The target was a bacterial Dam-replacing domain protein, or possibly one domain of it.

Target sequence: MDCGWILDIMNCVEKLENKEFSLEEIYTFENFLSKKHPENKHIKDKIRQQLQILRDKGYLEFINRGFYKIK

Starting binder sequence: SAEFLKAFQRVMDLADELGVEQKTKEKAASHAIRIAILIREYGRITRMEVTSDDKEIILEVDLQGPGKSAKIRLTVKRKSAVLEIERFN

The predicted pose of the binder on its target:
């Protein structure tokens, strides 16, 4: 688990201020995350990976493809 | 909650200063996810404190829900991260 990334993704989700959000909504943080993690050239892939970890840990669930709900 | 995530970021910054092992920081992050879930379950944080010394970092979170409450303590040392949860009806 990448602690810095997980915390950053949780903060991004919190900033959306909705219990449900789309992958496109979380992607609006791509530039912010890229600046914070300049060595990662696959930001969208990393976002999806972190969302899977958060689902596996029970923080959120997948509603359907590209749509999420905070539990 | 944004408030909790700020407190946990401070825990991680203090963990870096203390020299907490990477695997232990990963355990602490897993515990933080569980705490975030508990915060949503109860609904309100009534107390949250971060304290530290040269051996450990302690995050305490008190939660209040409808007819229930909880006290949470996360203790992070160089090689251990322990989460304790006490629930009250």
């Amino acid at each position: 688990m990448d602690c810095g990334w997980i915390l950053d993704i949780m903060n991004c989700v919190e900033k959306l201020e909705n219990k449900e959000f789309s992958l496109e909504e979380i992607y609006t943080f791509e530039n912010f995350l890229s600046k914070k993690h300049p060595e990662n050239k696959h930001i969208k892939d990393k976002i999806r990976q972190q969302l899977q970890i958060l689902r596996d840990k029970g923080y959120l669930e997948f509603i359907n493809r590209g749509f999420y709900k905070i539990k | 909650s944004a408030e909790f995530l700020k407190a946990f970021q401070r825990v991680m910054d203090l963990a870096d200063e203390l020299g907490v092992e990477q695997k232990t920081k990963e355990k602490a992050a897993s515990h933080a996810i569980r705490i975030a879930i508990l915060i949503r379950e109860y609904g309100r944080i009534t107390r949250m404190e971060v304290t530290s010394d040269d051996k450990e970092i302690i995050l305490e979170v008190d939660l209040q829900g409808p007819g229930k409450s909880a006290k949470i303590r996360l203790t992070v040392k160089r090689k251990s991260a322990v989460l304790e949860i006490e629930r009250f009806n």

Every structure and binding outcome here was predicted by computation, and none was measured.

The first mutant carried Ile33Asp in the binder's second helix, where isoleucine had rested against target Met1, Ile6, Met10, Leu54 and Lys57. It ranked far lower than the starting design, which stayed as the template for further substitutions. No reliable bound arrangement emerged, probably because burying a carboxylate among mostly nonpolar side chains strips away its water with little in return.

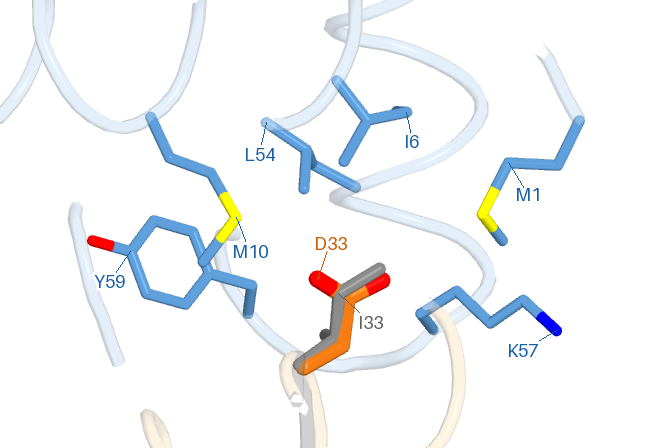
Ile33Asp is overlaid on the earlier pose, with the old side chain gray, the new one orange, and target residues including Ile6, Met10 and Leu54 blue. Throughout, dashed lines are the polar contacts of just the one model drawn; the description keeps to bonds found in a majority of the models.

Next came Gln9Tyr in the first helix and Gln22Glu in the second. Binder Gln9 had leaned on target Leu7, while Gln22 only grazed target Cys3. The pair was predicted to boost binding, and this mutant became the template. Tyr9 kept the Leu7 contact and hydrogen-bonded to target Asp8 and the backbone of Leu7 and Asp8. Glu22 made no lasting contact, so tyrosine was the likelier contributor, although neither substitution was tested alone.

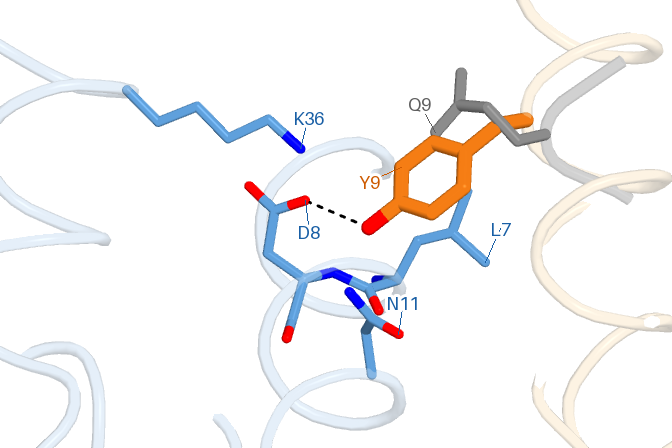
Gln9Tyr is shown beside target Leu7, Asp8, Asn11 and Lys36.

Phe8Lys replaced a first-helix ring that lay against target Leu7. It was predicted to destabilize the complex severely. The binder could not be placed with confidence, suggesting that a flexible, charged chain was a poor substitute for a broad nonpolar face beside leucine.

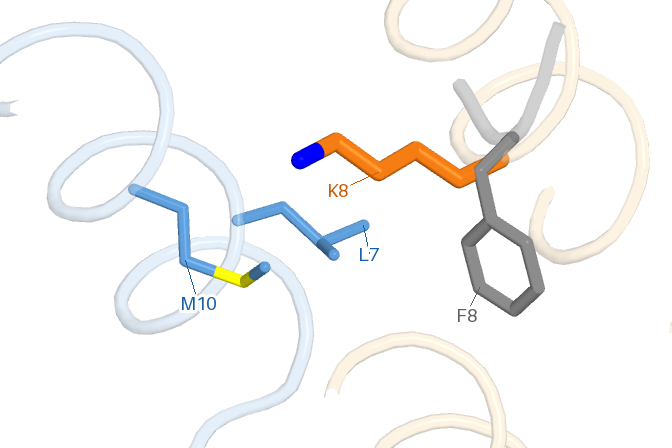
Phe8Lys appears with target Leu7 and Met10.

Tyr9Leu exchanged the binder side chain that touched target Leu7 and hydrogen-bonded to Leu7 and Asp8. This mutant underperformed badly in silico. Leu9 still met Leu7 but made none of those bonds, and binder Arg40 lost its packing and backbone hydrogen bond with target Tyr59. A purely nonpolar side chain may have been ill suited to a site bordering aspartate.

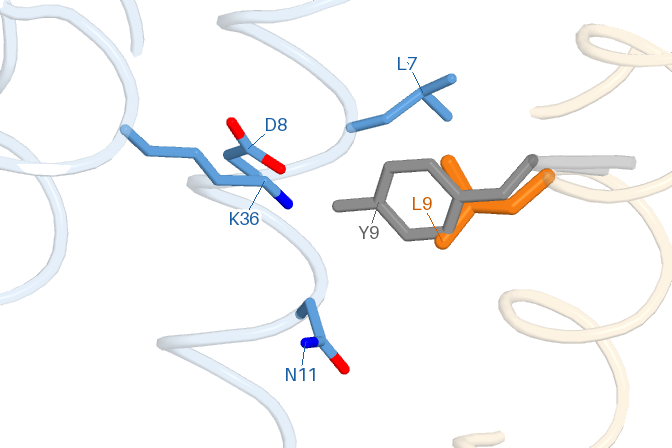
Tyr9Leu is drawn near target Leu7, Asp8 and Asn11.

Glu26Arg and Arg40Lys were combined in the second helix. Glu26 had contacted target Met1 and Cys3, and Arg40 had lain against target Tyr59 and Ile70, hydrogen-bonding to the tyrosine's backbone and side chain. The mutant ranked lower. Arg26 retained only Cys3, and Lys40 kept the packing without the hydrogen bonds, though binder Ile33 gained target Ile6. Either the charge reversal or the loss of arginine's branched hydrogen-bonding group could have been responsible.

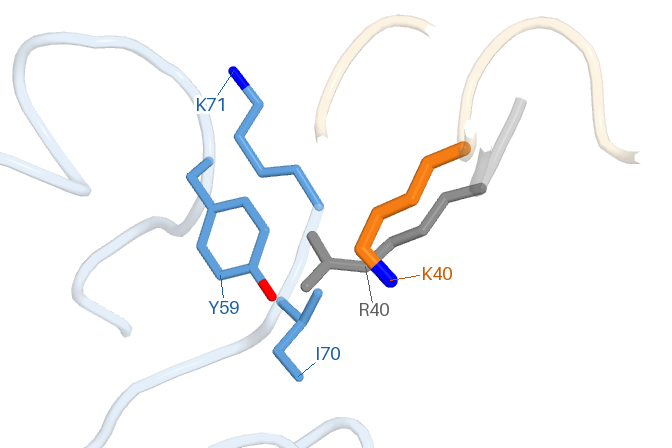
Arg40Lys is shown with target Tyr59, Ile70 and Lys71.

Arg40Trp changed that same arginine, the partner of target Tyr59 and Ile70, on its own. The substitution was predicted to be very harmful. No dependable complex was modelled, perhaps because a rigid indole could not reproduce arginine's reach, charge and hydrogen bonding.

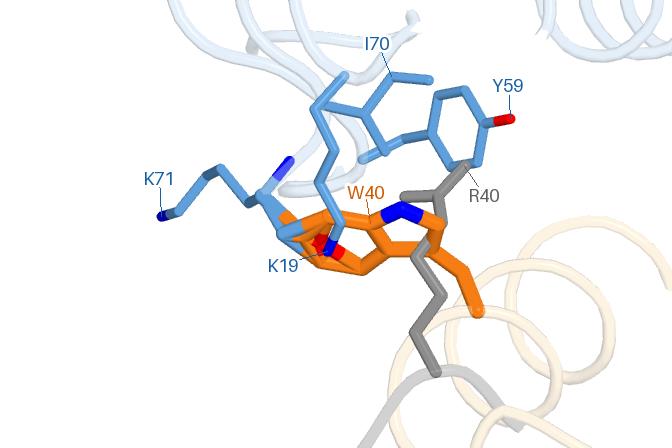
Arg40Trp appears among target Lys19, Tyr59, Ile70 and Lys71.

Phe8Glu and Tyr9Leu altered two binder rings that touched target Leu7, the second also bonding to target Asp8. Together they were predicted to diminish binding sharply. The binder's position became uncertain. Tyr9Leu had already been costly alone, so the glutamate's share was unknown, although a charge beside Leu7 plausibly added to the penalty.

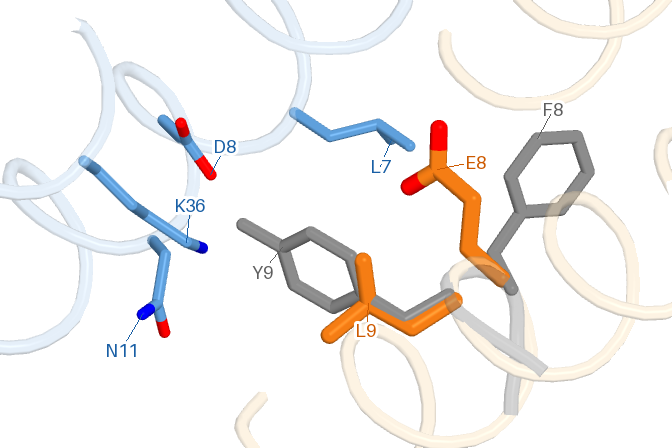
Phe8Glu and Tyr9Leu are overlaid on the earlier pose near target Leu7 and Asp8.

Another mutant joined Ser1His, at a binder terminus that brushed target Glu14, with Glu26Val, where glutamate met target Met1 and Cys3. It ranked far below the template. His1 remained peripheral and Val26 reached only Cys3. Binder Arg40 gained a salt bridge to Glu14 but lost its hydrogen bond to the target Tyr59 backbone, and binder Ile33 lost target Met10. Valine's short reach and modest helix preference may have shifted the fit, but its effect was not isolated.

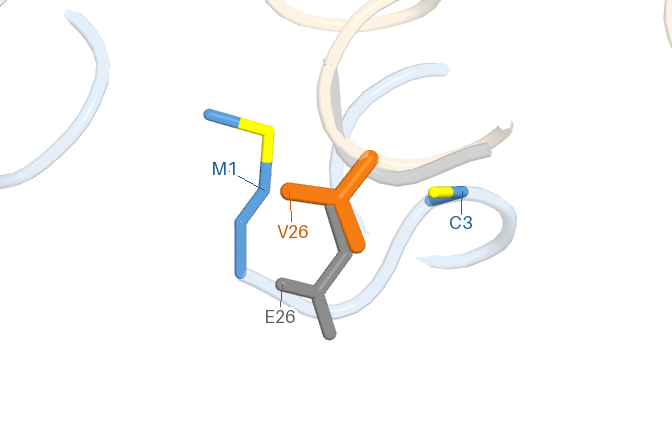
Glu26Val is drawn beside target Met1 and Cys3.

Ile33His returned to the binder position nestled among target Met1, Met10, Leu54 and Lys57. A large destabilization of the complex was predicted. As with aspartate, no convincing placement emerged. Histidine is often neutral, so this patch seemed to disfavor polarity or a changed shape as well as charge.

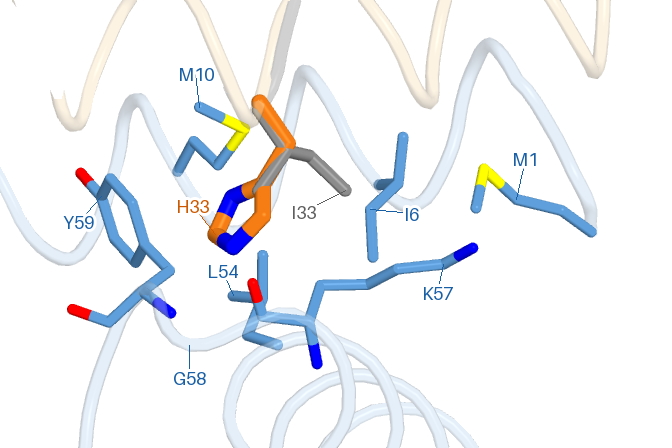
Ile33His is overlaid on the earlier pose among target residues including Met1, Met10, Leu54 and Lys57.

Leu5Tyr and Ala36Lys changed one residue in each helix. Leu5 had touched target Met10 and Asn11, and Ala36 target Tyr59. The pair was predicted to be harmless but no improvement, so the template was retained. Both new side chains kept those contacts and reached target Glu14, tyrosine by a hydrogen bond and lysine by a salt bridge. Losses elsewhere may have offset these gains, including hydrogen bonds from binder Ser30 to target Lys57 and from binder Arg40 to the Tyr59 backbone.

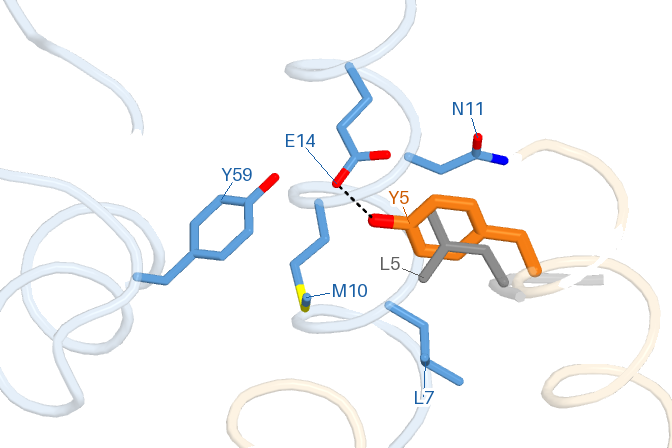
Leu5Tyr is shown with target Leu7, Met10, Asn11, Glu14 and Tyr59.

Ala2Glu was paired with Ser30Ile. Ala2, in the binder's opening loop, had skimmed target Glu14, and Ser30, in the second helix, had hydrogen-bonded to target Lys57. The ranking hardly moved, and neither substitution was kept. Glu2 made a backbone hydrogen bond to Glu14 and Ile30 lay against Lys57, while binder Glu26 and Ala29 lost target Met1 and Cys3, respectively. Lysine has a hydrocarbon stem beneath its charged tip, which may explain why it accepted either kind of partner.

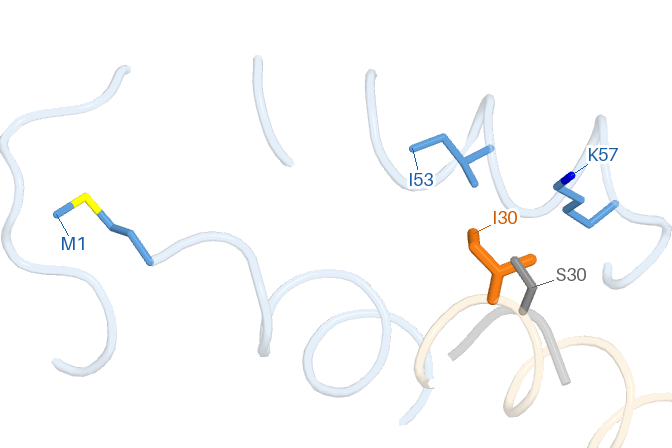
Ser30Ile appears beside target Met1, Ile53 and Lys57.

Tyr9Met and Arg40Ile replaced the binder's hydrogen-bonding partners for target Leu7 and Asp8 on one side and target Tyr59 on the other. In silico, the mutant underperformed by a wide margin. It yielded no trustworthy bound structure. The two effects could not be separated, but both positions had already fared poorly with a hydrophobic replacement.

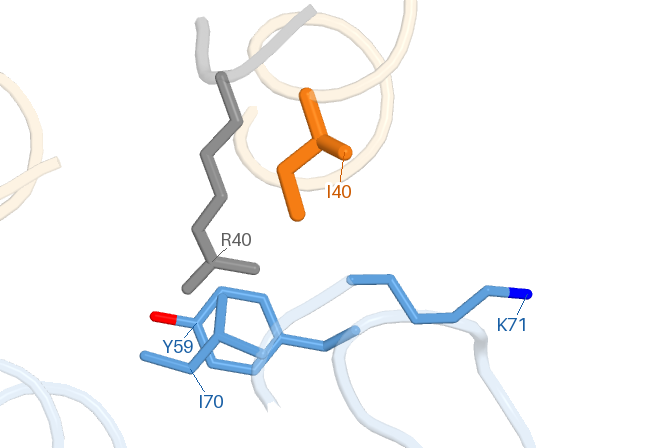
Arg40Ile is drawn with target Tyr59, Ile70 and Lys71.

Tyr9Gln restored the original residue where tyrosine had bonded to target Leu7 and Asp8, while Met12Leu changed a first-helix contact with target Cys3. This mutant ranked about level with the template and was not adopted. Gln9 touched Leu7 without the hydrogen bonds and Leu12 kept Cys3, while binder Ser1 and Leu5 gained contacts with target Glu14 and Leu7, respectively. Tyrosine's bonds therefore seemed dispensable here, perhaps because glutamine suited the polar surroundings or because Leu12 compensated.

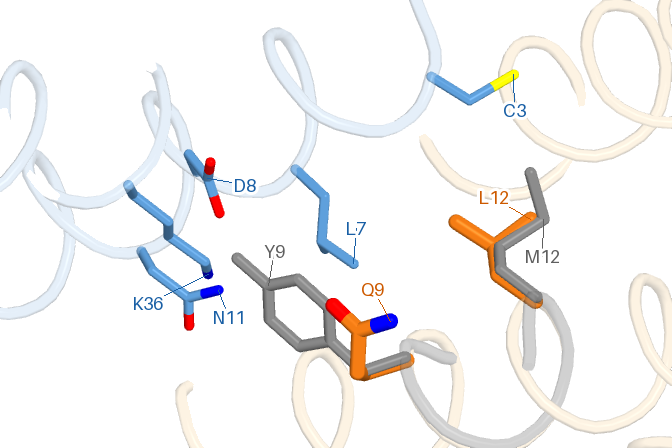
Tyr9Gln and Met12Leu are shown near target Cys3, Leu7 and Asp8.

Tyr9Pro came with Ile37Ala. The tyrosine had engaged target Leu7 and Asp8, and the second-helix isoleucine had covered target Gly58 and Tyr59. Predicted binding was greatly diminished. No clear binding arrangement remained. Proline lacks the backbone NH that a helix uses, and alanine offers little packing surface, so either could have caused the drop.

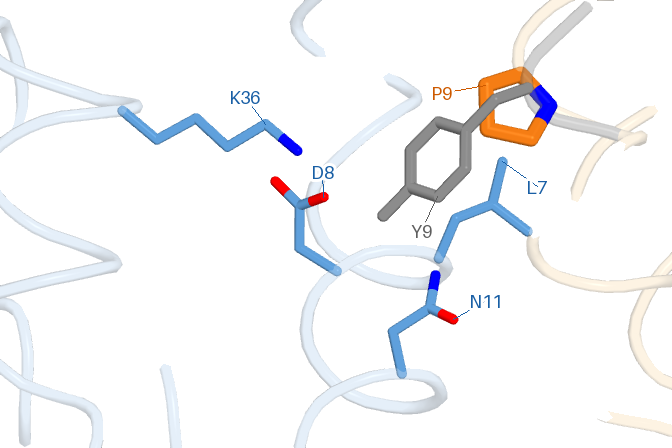
Tyr9Pro appears with target Leu7, Asp8 and Asn11.

Ala29Leu enlarged a second-helix residue that touched only target Cys3, and Leu59Ile altered a residue in the binder's second strand with no persistent target contact. The combination was predicted to stabilize the complex and became the template. Leu29 reached target Met1, Cys3 and Ile6, binder Leu5 gained target Glu14, and Ile59 stayed out of the interface. Leucine probably filled spare nonpolar space, though a contribution from Ile59 could not be excluded.

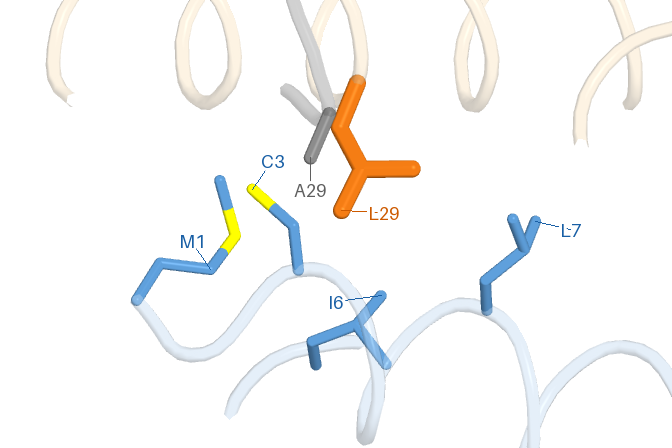
Ala29Leu is drawn among target Met1, Cys3, Ile6 and Leu7.

Ala32Leu changed a second-helix residue that had no regular partner on the target. The mutant ranked higher and was carried forward as the template. Leu32 had no such partner either, so its own contacts did not explain the result. Binder Phe4 now touched target Glu14 and binder Arg40 formed a salt bridge with it, while other contacts lapsed, including binder Glu26 with target Cys3. The larger side chain may have adjusted the binder's internal packing.

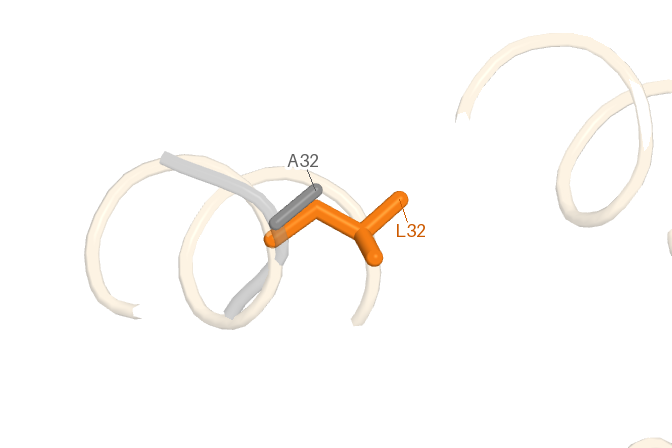
Ala32Leu is shown with no target residue near enough to draw.

Lys25Trp and Leu29Tyr placed aromatic rings a turn apart in the second helix. Lys25 had scarcely reached target Cys3, whereas Leu29 by now touched target Met1, Cys3, Ile6 and Leu7. The pair was predicted to be strongly harmful. Trp25 settled against Met1 and Cys3, but Tyr29 touched only Cys3 and target Lys57, and binder Glu26 lost its hold on Met1. Tyrosine may have been too large or polar for leucine's niche, or tryptophan may have crowded its neighbors.

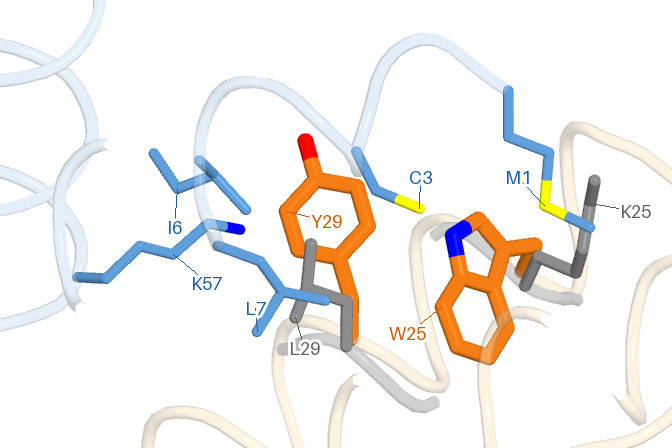
Lys25Trp and Leu29Tyr appear with target Met1, Cys3, Ile6, Leu7 and Lys57.

Phe8Tyr and Tyr9His swapped one ring for another at adjacent binder positions. Both old residues had touched target Leu7, and Tyr9 had also met target Asn11 and hydrogen-bonded to Leu7 and Asp8. The mutant ranked much lower. Tyr8 contacted target Leu7 and Met10, His9 retained only packing against Leu7, and binder Met12 and Leu29 both lost Leu7. Histidine's shorter reach or the added hydroxyl at position 8 may have loosened the cluster around that leucine.

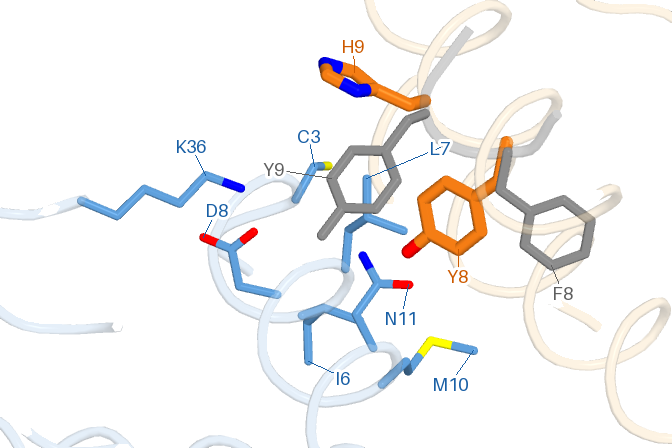
Phe8Tyr and Tyr9His are drawn near target Leu7, Asp8, Met10 and Asn11.

The best design overall was the template obtained with Ala32Leu, which also carried Gln9Tyr, Gln22Glu, Ala29Leu and Leu59Ile. It ranked far higher than the start, and its interface was predicted with confidence.

Final binder sequence: SAEFLKAFYRVMDLADELGVEEKTKEKALSHLIRIAILIREYGRITRMEVTSDDKEIIIEVDLQGPGKSAKIRLTVKRKSAVLEIERFN

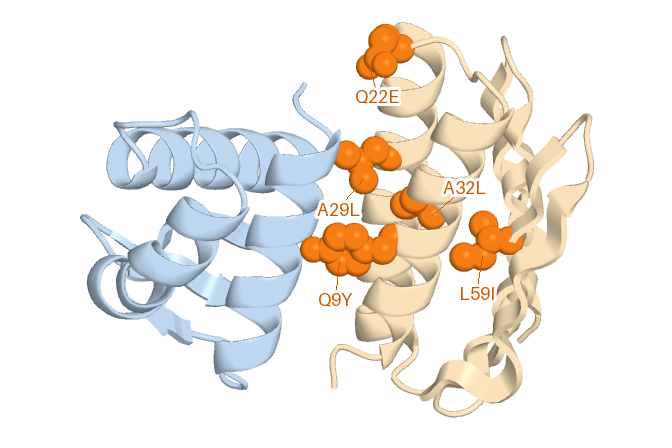
The whole final complex is shown with the target pale blue, the binder pale orange, and side chains that differ from the start as orange spheres.

The predictions favored a nonpolar center presented by two binder helices. Phe8 and Met12 met target Leu7, Leu29 covered target Met1, Cys3, Ile6 and Leu7, Ile33 lay against target Met10 and Lys57, and Ile37 rested on target Gly58 and Tyr59. Around this center they favored side chains able to both pack and make polar contacts: tyrosine at binder position 9 beside target Asp8, although glutamine served when paired with Met12Leu, and arginine at position 40, which ended up salt-bridged to target Glu14. Leucine was also preferred to alanine at binder position 32, despite lacking direct contact. Binder positions 2, 5, 12, 30 and 36 tolerated the paired substitutions tried, without net gain.

The clearest things to avoid in the binder, by these predictions, were aspartate or histidine at 33, lysine at 8, leucine at 9 and tryptophan at 40. Proline in the first helix, alanine at 37, replacement of Glu26 and bulky rings at 25 and 29 also looked unfavorable, though each was seen only alongside another substitution.